A single glutamate on a helix, bordered by leucines and a nearby arginine, was the most distinctive feature of this site: an acidic group that a binder could reach with backbone and side chain alike. The target was the magnesium transporter MgtE intracellular domain-containing protein from Pseudomonadota, and the binder was a nanobody.

Target sequence: MTEVEVKKTQESLQDRLAQVVELLQRQRVVEDLTHRQEGHHHDRVENLVHRQNLVELQRKLDDLHSADVAYILEALPLEERLTVWQLVKAERDGDILLEVSDSVRETLIADMDDHELLAAAKEMDADELADLAPSCRETSSMS

Starting nanobody sequence: DVQLQASGGGSVQAGGSLRLSCVASQNISTITNLGWYRQVPGSQRERVALILRALAKYAGSVEGRFTISRDNAKNSIYLQMNNLKPEDSAVYYCRAIRSGIYWGQGTQVTVSS

A model of the two together, with the target as the first chain:
């Protein structure tokens, strides 16, 4: 990959990361504005806006390649990372887990139950499973 | 750092209801990732319910029977459990995510057939 092609890829991923961060931050701004107002109707509007923002975020994640999702997960702090992780479709978990660093993988695996881990492992060959096994053991001992 | 205290567990017959409570030591109004997990001895903790900002998500085995909610004024998270089944028996833990993952000490739920 040439230097120009690498820069294009990084800039596009940075733009996608910025969009994800914006959708997460947009929810916080809406919450702040609606908390200053009283009334049951304001609570319903706030919930609808927050729900639509999360649906939009899910759609953007669905359209991203697993490596792009992994890049976003690497760049996010823990709270946002695990929020995004829970919005990603479960059938993509195995592909994404293979793309992330060991430290990020440990945080994602710690947030998965046994059914999700088994499903992800079924999509992997023996070499891929061997590469992930240390992360799984370390994560389960850290909680 | 967030300290969490779970309560509301107990023994109940199948088909019964329980309401779990989790009180935080600090203001939770800014925490957007809250949940309830459960664990049977010898197994890993499994996710039961999550609040992700304004979205509630549930494990398939409890959807329609359990409801997660929060009350920011009381610094509390709740899990309303209806139509309980023996397979729901476990220790239930509340969880909050900020700079780290914070767990409550757990509360035992036992459902008799």
């Amino acid at each position: 990959m040439t230097e120009v092609e690498v820069k294009k890829t990084q800039e596009s991923l940075q733009d996608r990361l910025a969009q994800v961060v914006e959708l997460l931050q947009r929810q916080r701004v809406v919450e702040d504005l609606t908390h200053r107002q009283e009334g049951h109707h304001h609570d319903r509007v706030e919930n609808l806006v927050h729900r639509q923002n999360l649906v939009e975020l899910q759609r953007k994640l669905d359209d991203l390649h697993s490596a792009d999702v992994a890049y976003i997960l690497e760049a996010l702090p823990l709270e946002e990372r695990l929020t995004v992780w829970q919005l990603v479709k479960a059938e993509r978990d195995g592909d994404i887990l293979l793309e992330v660093s060991d430290s990020v993988r440990e945080t994602l695996i710690a947030d998965m139950d046994d059914h999700e881990l088994l499903a992800a492992a079924k999509e992997m060959d023996a070499d891929e499973l061997a590469d992930l096994a240390p992360s799984c053991r370390e994560t389960s001992s850290m909680s | 750092d967030v300290q969490l205290q779970a309560s509301g567990g107990g023994s109940v017959q199948a088909g019964g209801s329980l309401r779990l409570s989790c009180v935080a030591s600090q203001n939770i109004s800014t925490i957007t990732n809250l949940g309830w997990y459960r664990q049977v001895p010898g197994s890993q903790r499994e996710r039961v319910a999550l609040i992700l900002r304004a979205l509630a998500k549930y494990a398939g085995s409890v959807e329609g029977r359990f409801t997660i909610s929060r009350d920011n004024a009381k610094n509390s998270i709740y899990l309303q459990m209806n139509n309980l089944k023996p397979e729901d028996s476990a220790v239930y833990y509340c969880r909050a995510i900020r700079s780290g993952i914070y767990w409550g000490q757990g509360t035992q739920v036992t459902v008799s057939s």

That glutamate is Glu79 of the target. In the starting design, Thr32 in the nanobody's CDR1 hydrogen-bonded to it through both backbone and side chain. Beside it, CDR3 Ile97 lay against target Leu78 and Leu82, while CDR2 leucines covered Gln86 and Leu87. At the other edge, the nanobody's Arg95 and Arg47 formed salt bridges with target Asp111 and Glu116. Residues were numbered sequentially along each chain. Structures and outcomes alike were computed, reflecting a prediction model's view of the interface and not a laboratory measurement.

The first round combined the mutations Thr32 to Ile, Leu52 to Phe and Arg98 to Phe, and the variant scored far below the starting design, which remained the reference. Thr32 had hydrogen-bonded to Glu79, Leu52 had rested on Gln86 and Leu87, and Arg98 had only grazed Leu78 and Glu79. The model did not settle on a trustworthy placement for the variant, so its new contacts could not be read. The added aromatic bulk may have fitted poorly, but the loss could not be assigned to any one mutation.

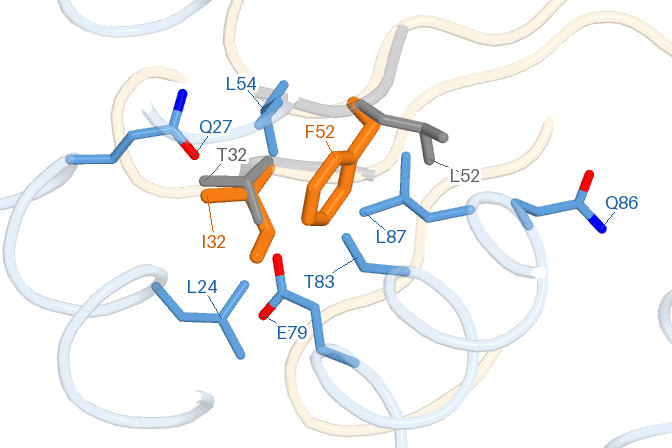
Thr32 to Ile and Leu52 to Phe, laid onto the earlier design's pose near target Glu79, Thr83, Gln86 and Leu87, with the old side chains gray, the new ones orange and the target's residues blue. In every panel, a dashed line is a polar contact in that particular model; some don't hold up in repeat predictions, and the text doesn't count them.

In the next round, Leu50 to Lys, Ile97 to Val and Arg98 to Ser were introduced together; the combination was predicted to bind worse, and the reference was kept. Leu50, in CDR2, had covered Gln86, and Ile97 had sat between Leu78 and Leu82. Again no reliable arrangement emerged. Lys50 would have put a charge where a nonpolar side chain had been in contact, a possible cause that the grouped mutations left untested.

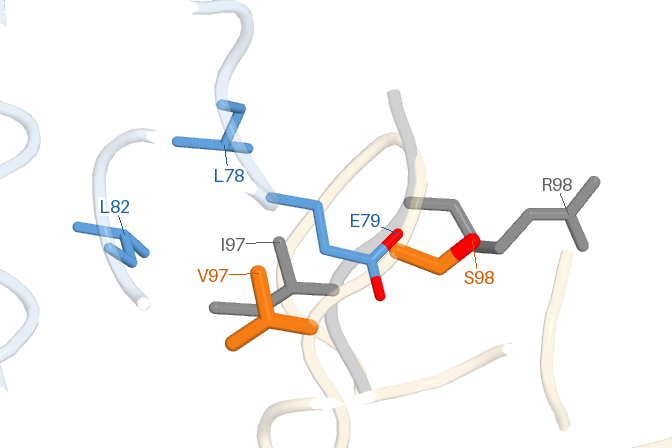
Ile97 to Val and Arg98 to Ser beside target Leu78, Glu79 and Leu82.

Leu52 to Tyr, Arg53 to Asn and Arg95 to His formed the following round, and predicted binding was far weaker, so the starting design still stood as the reference. Arg53 had lain along Leu24 and Gln27, although close to the like-charged Arg28 of the target; Arg95 had paired with Asp111. The variant's contacts were too uncertain to interpret. Histidine is usually a weaker positive partner than arginine, which may have contributed, but the shares of the three mutations could not be separated.

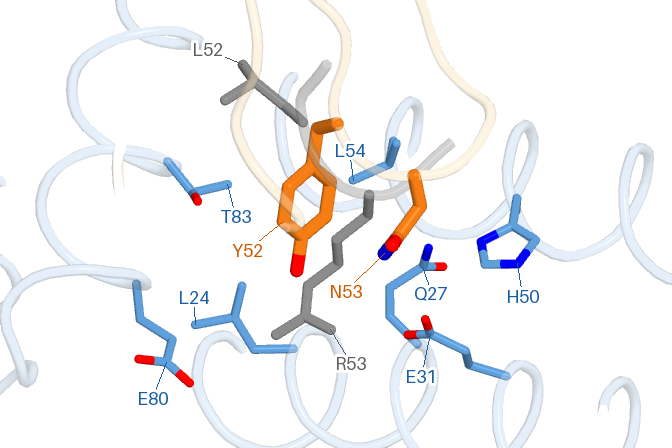
Leu52 to Tyr and Arg53 to Asn near target Leu24, Gln27, Leu54 and Thr83.

Ile97 to Val was then tried alone, and its predicted affinity increased, making it the new reference. Val97 kept the contacts with Leu78 and Leu82 and added one with Glu79. Neighboring Arg98 now formed a salt bridge with that glutamate. The shorter side chain may have allowed a closer fit while remaining nonpolar.

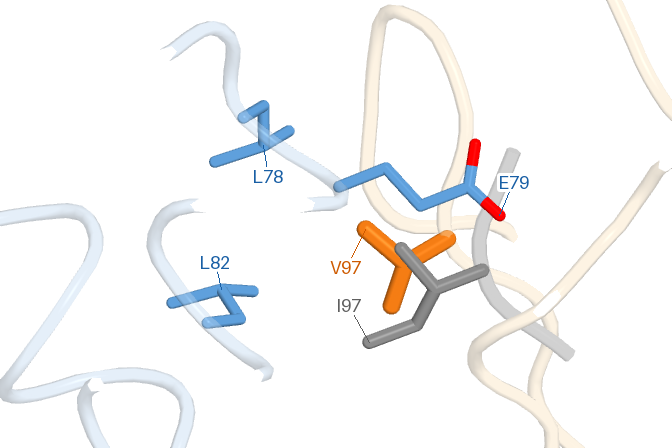
Ile97 to Val against target Leu78, Glu79 and Leu82.

With Val97 in place, the next round joined Ile31 to Thr, Thr32 to Tyr and Arg53 to Phe; the set was computed to be favorable and became the reference. Position 31 continued to skim Glu79. Tyr32 retained the backbone hydrogen bond to Glu79, gave up the side-chain one, and spread over Arg28 and Glu31. Phe53 lost the arginine's hydrogen bond to the backbone of Leu24 but kept contact with Leu24, Gln27 and Thr83 and reached Leu54. Removing a positive charge near target Arg28 plausibly helped, even though the Arg98 salt bridge disappeared. The individual contributions remained unresolved.

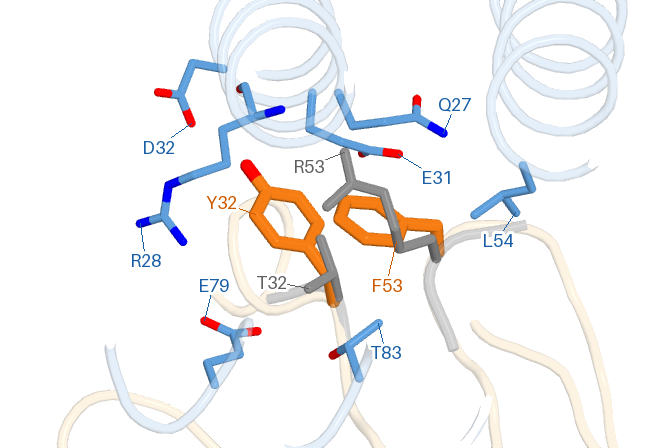
Thr32 to Tyr and Arg53 to Phe, with the old binder laid onto the new pose, near target Gln27, Arg28, Leu54, Glu79 and Thr83.

Ala54 to Leu, Lys57 to Ser and Gly100 to Lys came next, and this combination scored far below the reference, which was retained. Ala54 had touched His50, Lys57 had hydrogen-bonded through its side chain to both the backbone and side chain of Gln86, and Gly100 had lightly met Leu78. No dependable pose was obtained. Serine's shorter reach could have cost the Gln86 contacts, but the bulk at 54 and the charge at 100 were equally open explanations.

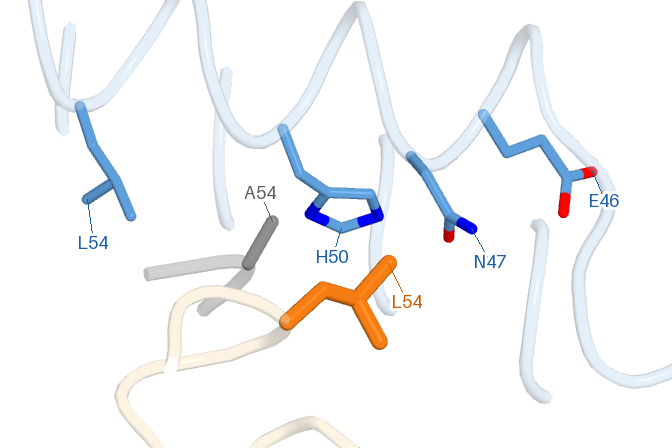
Ala54 to Leu beside target His50 and Leu54.

Phe53 to Arg, tested alone, was computed to be strongly unfavorable, and Phe53 stayed in the reference. The binding pose shifted: Arg53 touched Gln27 and His50 but no longer Leu24, Leu54 or Thr83. Asn33 also lost its backbone hydrogen bond to Glu79 and its side-chain bond to Thr83. A charged side chain was probably a poorer match than phenylalanine for this partly greasy patch near Arg28.

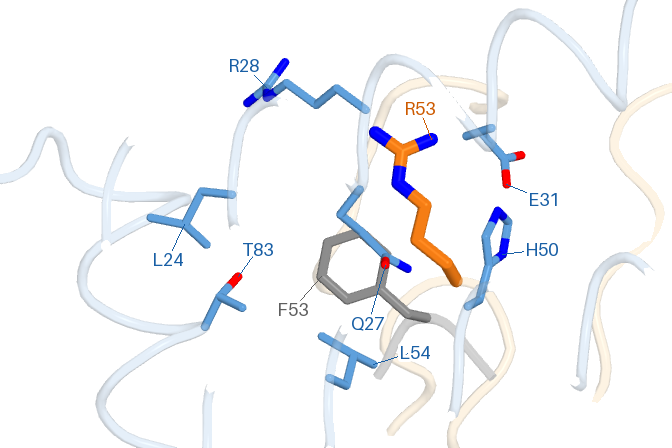
Phe53 to Arg near target Leu24, Gln27, Arg28, His50, Leu54 and Thr83.

The round that followed paired Leu52 to Ser with Leu55 to Ile and Val97 to Leu, and predicted affinity decreased greatly; the reference did not change. Ser52 only lightly met Thr83, whereas Leu52 had covered Thr83 and Gln86. Ile55 made firmer contact with Leu54, and Leu97 preserved the valine's contacts. Asn33 lost its backbone bond to Glu79. The shrunken, more polar side chain at 52 was the clearest local loss, though the grouping prevented firm attribution.

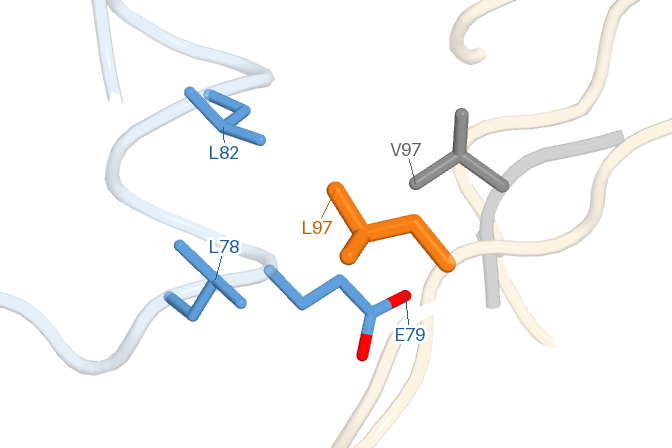
Val97 to Leu beside target Leu78, Glu79 and Leu82.

Tyr32 to Ile was examined by itself and was predicted to bind better, so it was carried forward as the reference. Ile32 kept the backbone hydrogen bond to Glu79 and contact with Arg28, exchanging Glu31 for Thr83. Arg47 gained a backbone hydrogen bond to Asp113, while Asn33 lost its own to Glu79. A compact nonpolar side chain may have suited the space beside Thr83 better than the larger aromatic one.

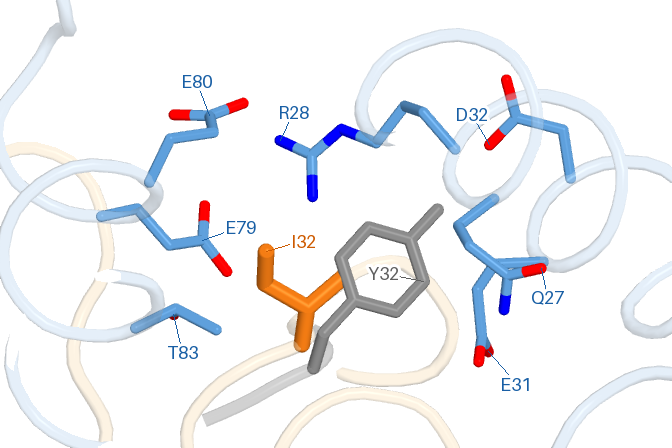
Tyr32 to Ile near target Arg28, Glu31, Glu79 and Thr83.

Thr31 to Arg was next, and it scored below the reference, which kept Thr31. Arg31 formed a salt bridge with Glu79 but also crowded the like-charged Arg28. The pose shifted, costing Thr30 its backbone bond to Arg28 and Ile32 both its backbone bond to Glu79 and its contact with Arg28. New hydrogen bonds from Thr30 to His50 and Asn33 to Asp111 did not compensate in the prediction. Repulsion from Arg28 was a plausible reason.

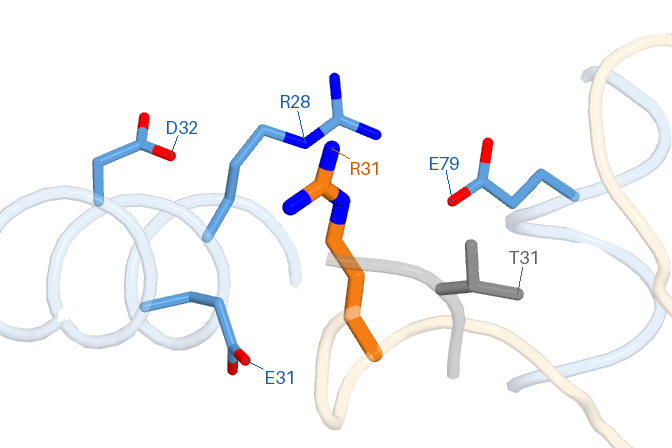
Thr31 to Arg, with the old binder laid onto the new pose, near target Arg28, Glu31, Asp32 and Glu79.

For Lys57 to Ser, made alone, predicted binding was far weaker, and Lys57 was retained. Serine held no lasting contact with the target, so the hydrogen bonds to Gln86 vanished. Leu55 gained contact with Leu54, but Arg47 lost its backbone bond to Asp113. Serine was probably too short to replace lysine's reach.

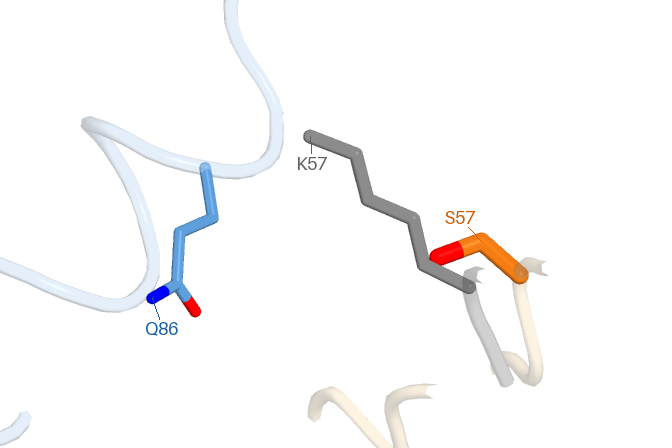
Lys57 to Ser beside target Gln86.

Thr30 to Gly, Ile32 to Ser and Phe53 to Pro were then combined, and the variant was predicted to bind worse than the reference, which stood. Gly30 lost the backbone bond to Arg28. Ser32 kept its backbone bond to Glu79 and added side-chain bonds to Glu79 and Thr83, while Pro53 exchanged the phenylalanine's broad contacts for His50 alone. Asn33's bond to Thr83 was also lost. The reduced nonpolar contact at 53 may have mattered, but no single mutation could be blamed.

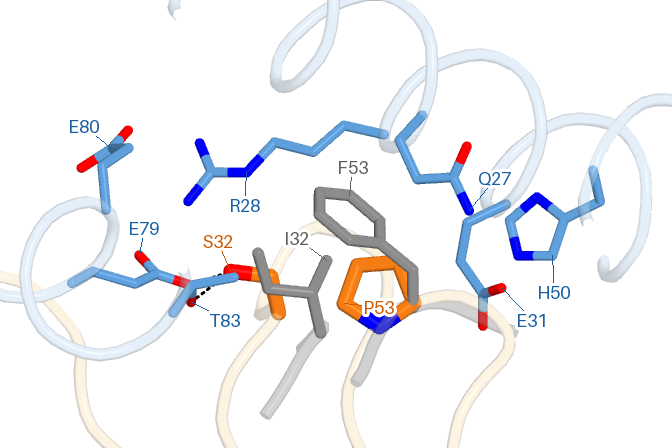
Ile32 to Ser and Phe53 to Pro near target Gln27, Arg28, His50, Glu79 and Thr83.

Ser29 to Asn left predicted affinity essentially unchanged, and Ser29 remained in the reference. Both residues made a backbone hydrogen bond to target His35 and rested against it. The preserved contacts were consistent with the neutral result.

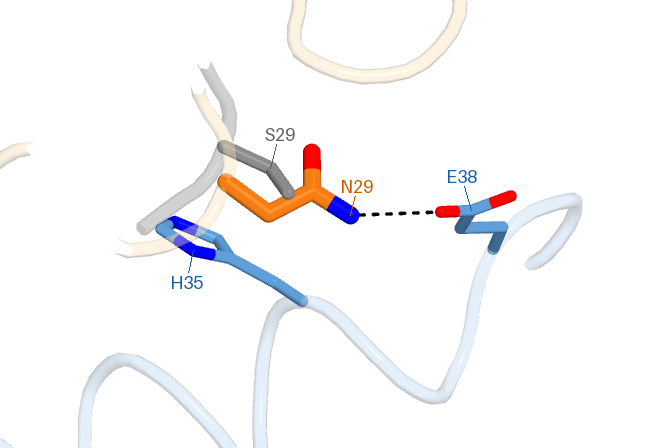
Ser29 to Asn beside target His35 and Glu38.

Lys57 to Leu scored far below the reference, so the lysine was again kept. Leu57 found no stable partner on the target, and Arg47 once more lost its backbone bond to Asp113, despite added contact between Leu55 and Leu54. Leucine cannot form side-chain hydrogen bonds, a likely reason it failed to replace lysine at Gln86.

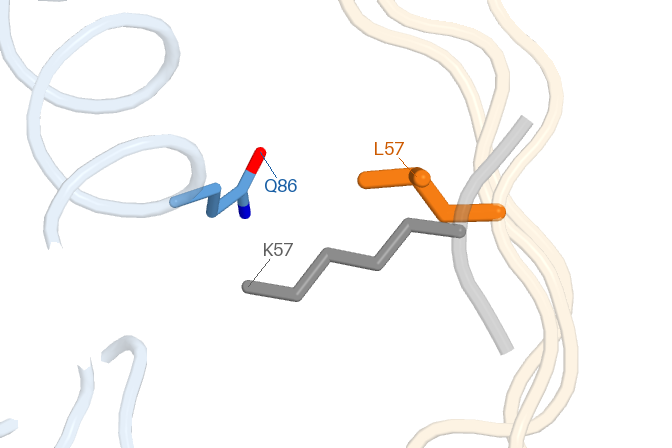
Lys57 to Leu beside target Gln86.

Ser29 to Thr was predicted to bind about as well as the reference, which was left unchanged. Thr29 merely skimmed His35, without the serine's backbone hydrogen bond, while Gln44 gained a hydrogen bond to Asp114. The contacts did not establish why the score held level.

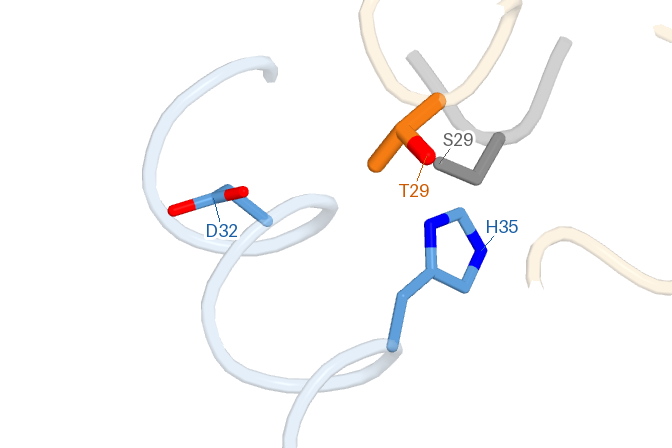
Ser29 to Thr near target Asp32 and His35.

The overall best was therefore the reference set by Tyr32 to Ile. It differed from the start by Ile31 to Thr, Thr32 to Ile, Arg53 to Phe and Ile97 to Val, and was predicted to bind far better, with moderate confidence in its interface.

Final nanobody sequence: DVQLQASGGGSVQAGGSLRLSCVASQNISTTINLGWYRQVPGSQRERVALILFALAKYAGSVEGRFTISRDNAKNSIYLQMNNLKPEDSAVYYCRAVRSGIYWGQGTQVTVSS

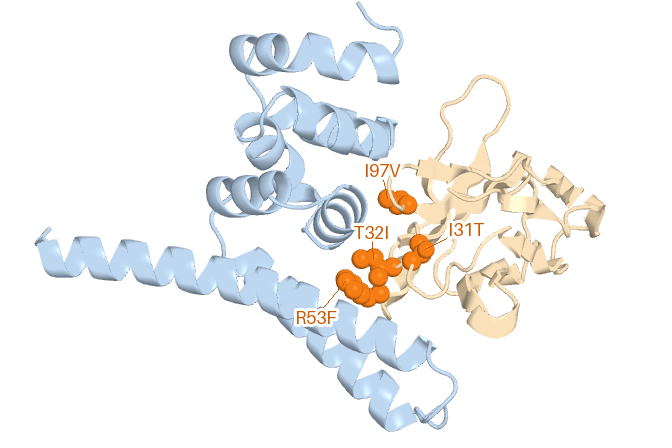
The whole final complex, with the target pale blue, the nanobody pale orange and the side chains that differ from the start shown as orange spheres.

For this target, the predictions favored a nonpolar center framed by polar anchors. Position 53 favored phenylalanine over arginine against Leu24, Gln27, Leu54 and Thr83; asparagine and proline appeared only in weaker combinations. Position 97 favored valine over isoleucine beside Leu78 and Leu82, while leucine was not tested alone. At position 32, isoleucine was favored over tyrosine, with the backbone bond to Glu79 retained. Isoleucine had also appeared in the failed first combination, so its benefit may depend on its surroundings.

Lysine at 57 was the clearest polar requirement: both serine and leucine lost its bonds to Gln86 and scored far worse. Position 31 favored threonine over arginine, and position 29 tolerated serine, asparagine or threonine. Leu52 and the Arg95 pairing with Asp111 appeared worth preserving, though neither was tested in isolation; Arg47, facing Asp111 and Glu116, was never varied. The predictions advised against adding positive charge near target Arg28 or giving up lysine's reach to Gln86.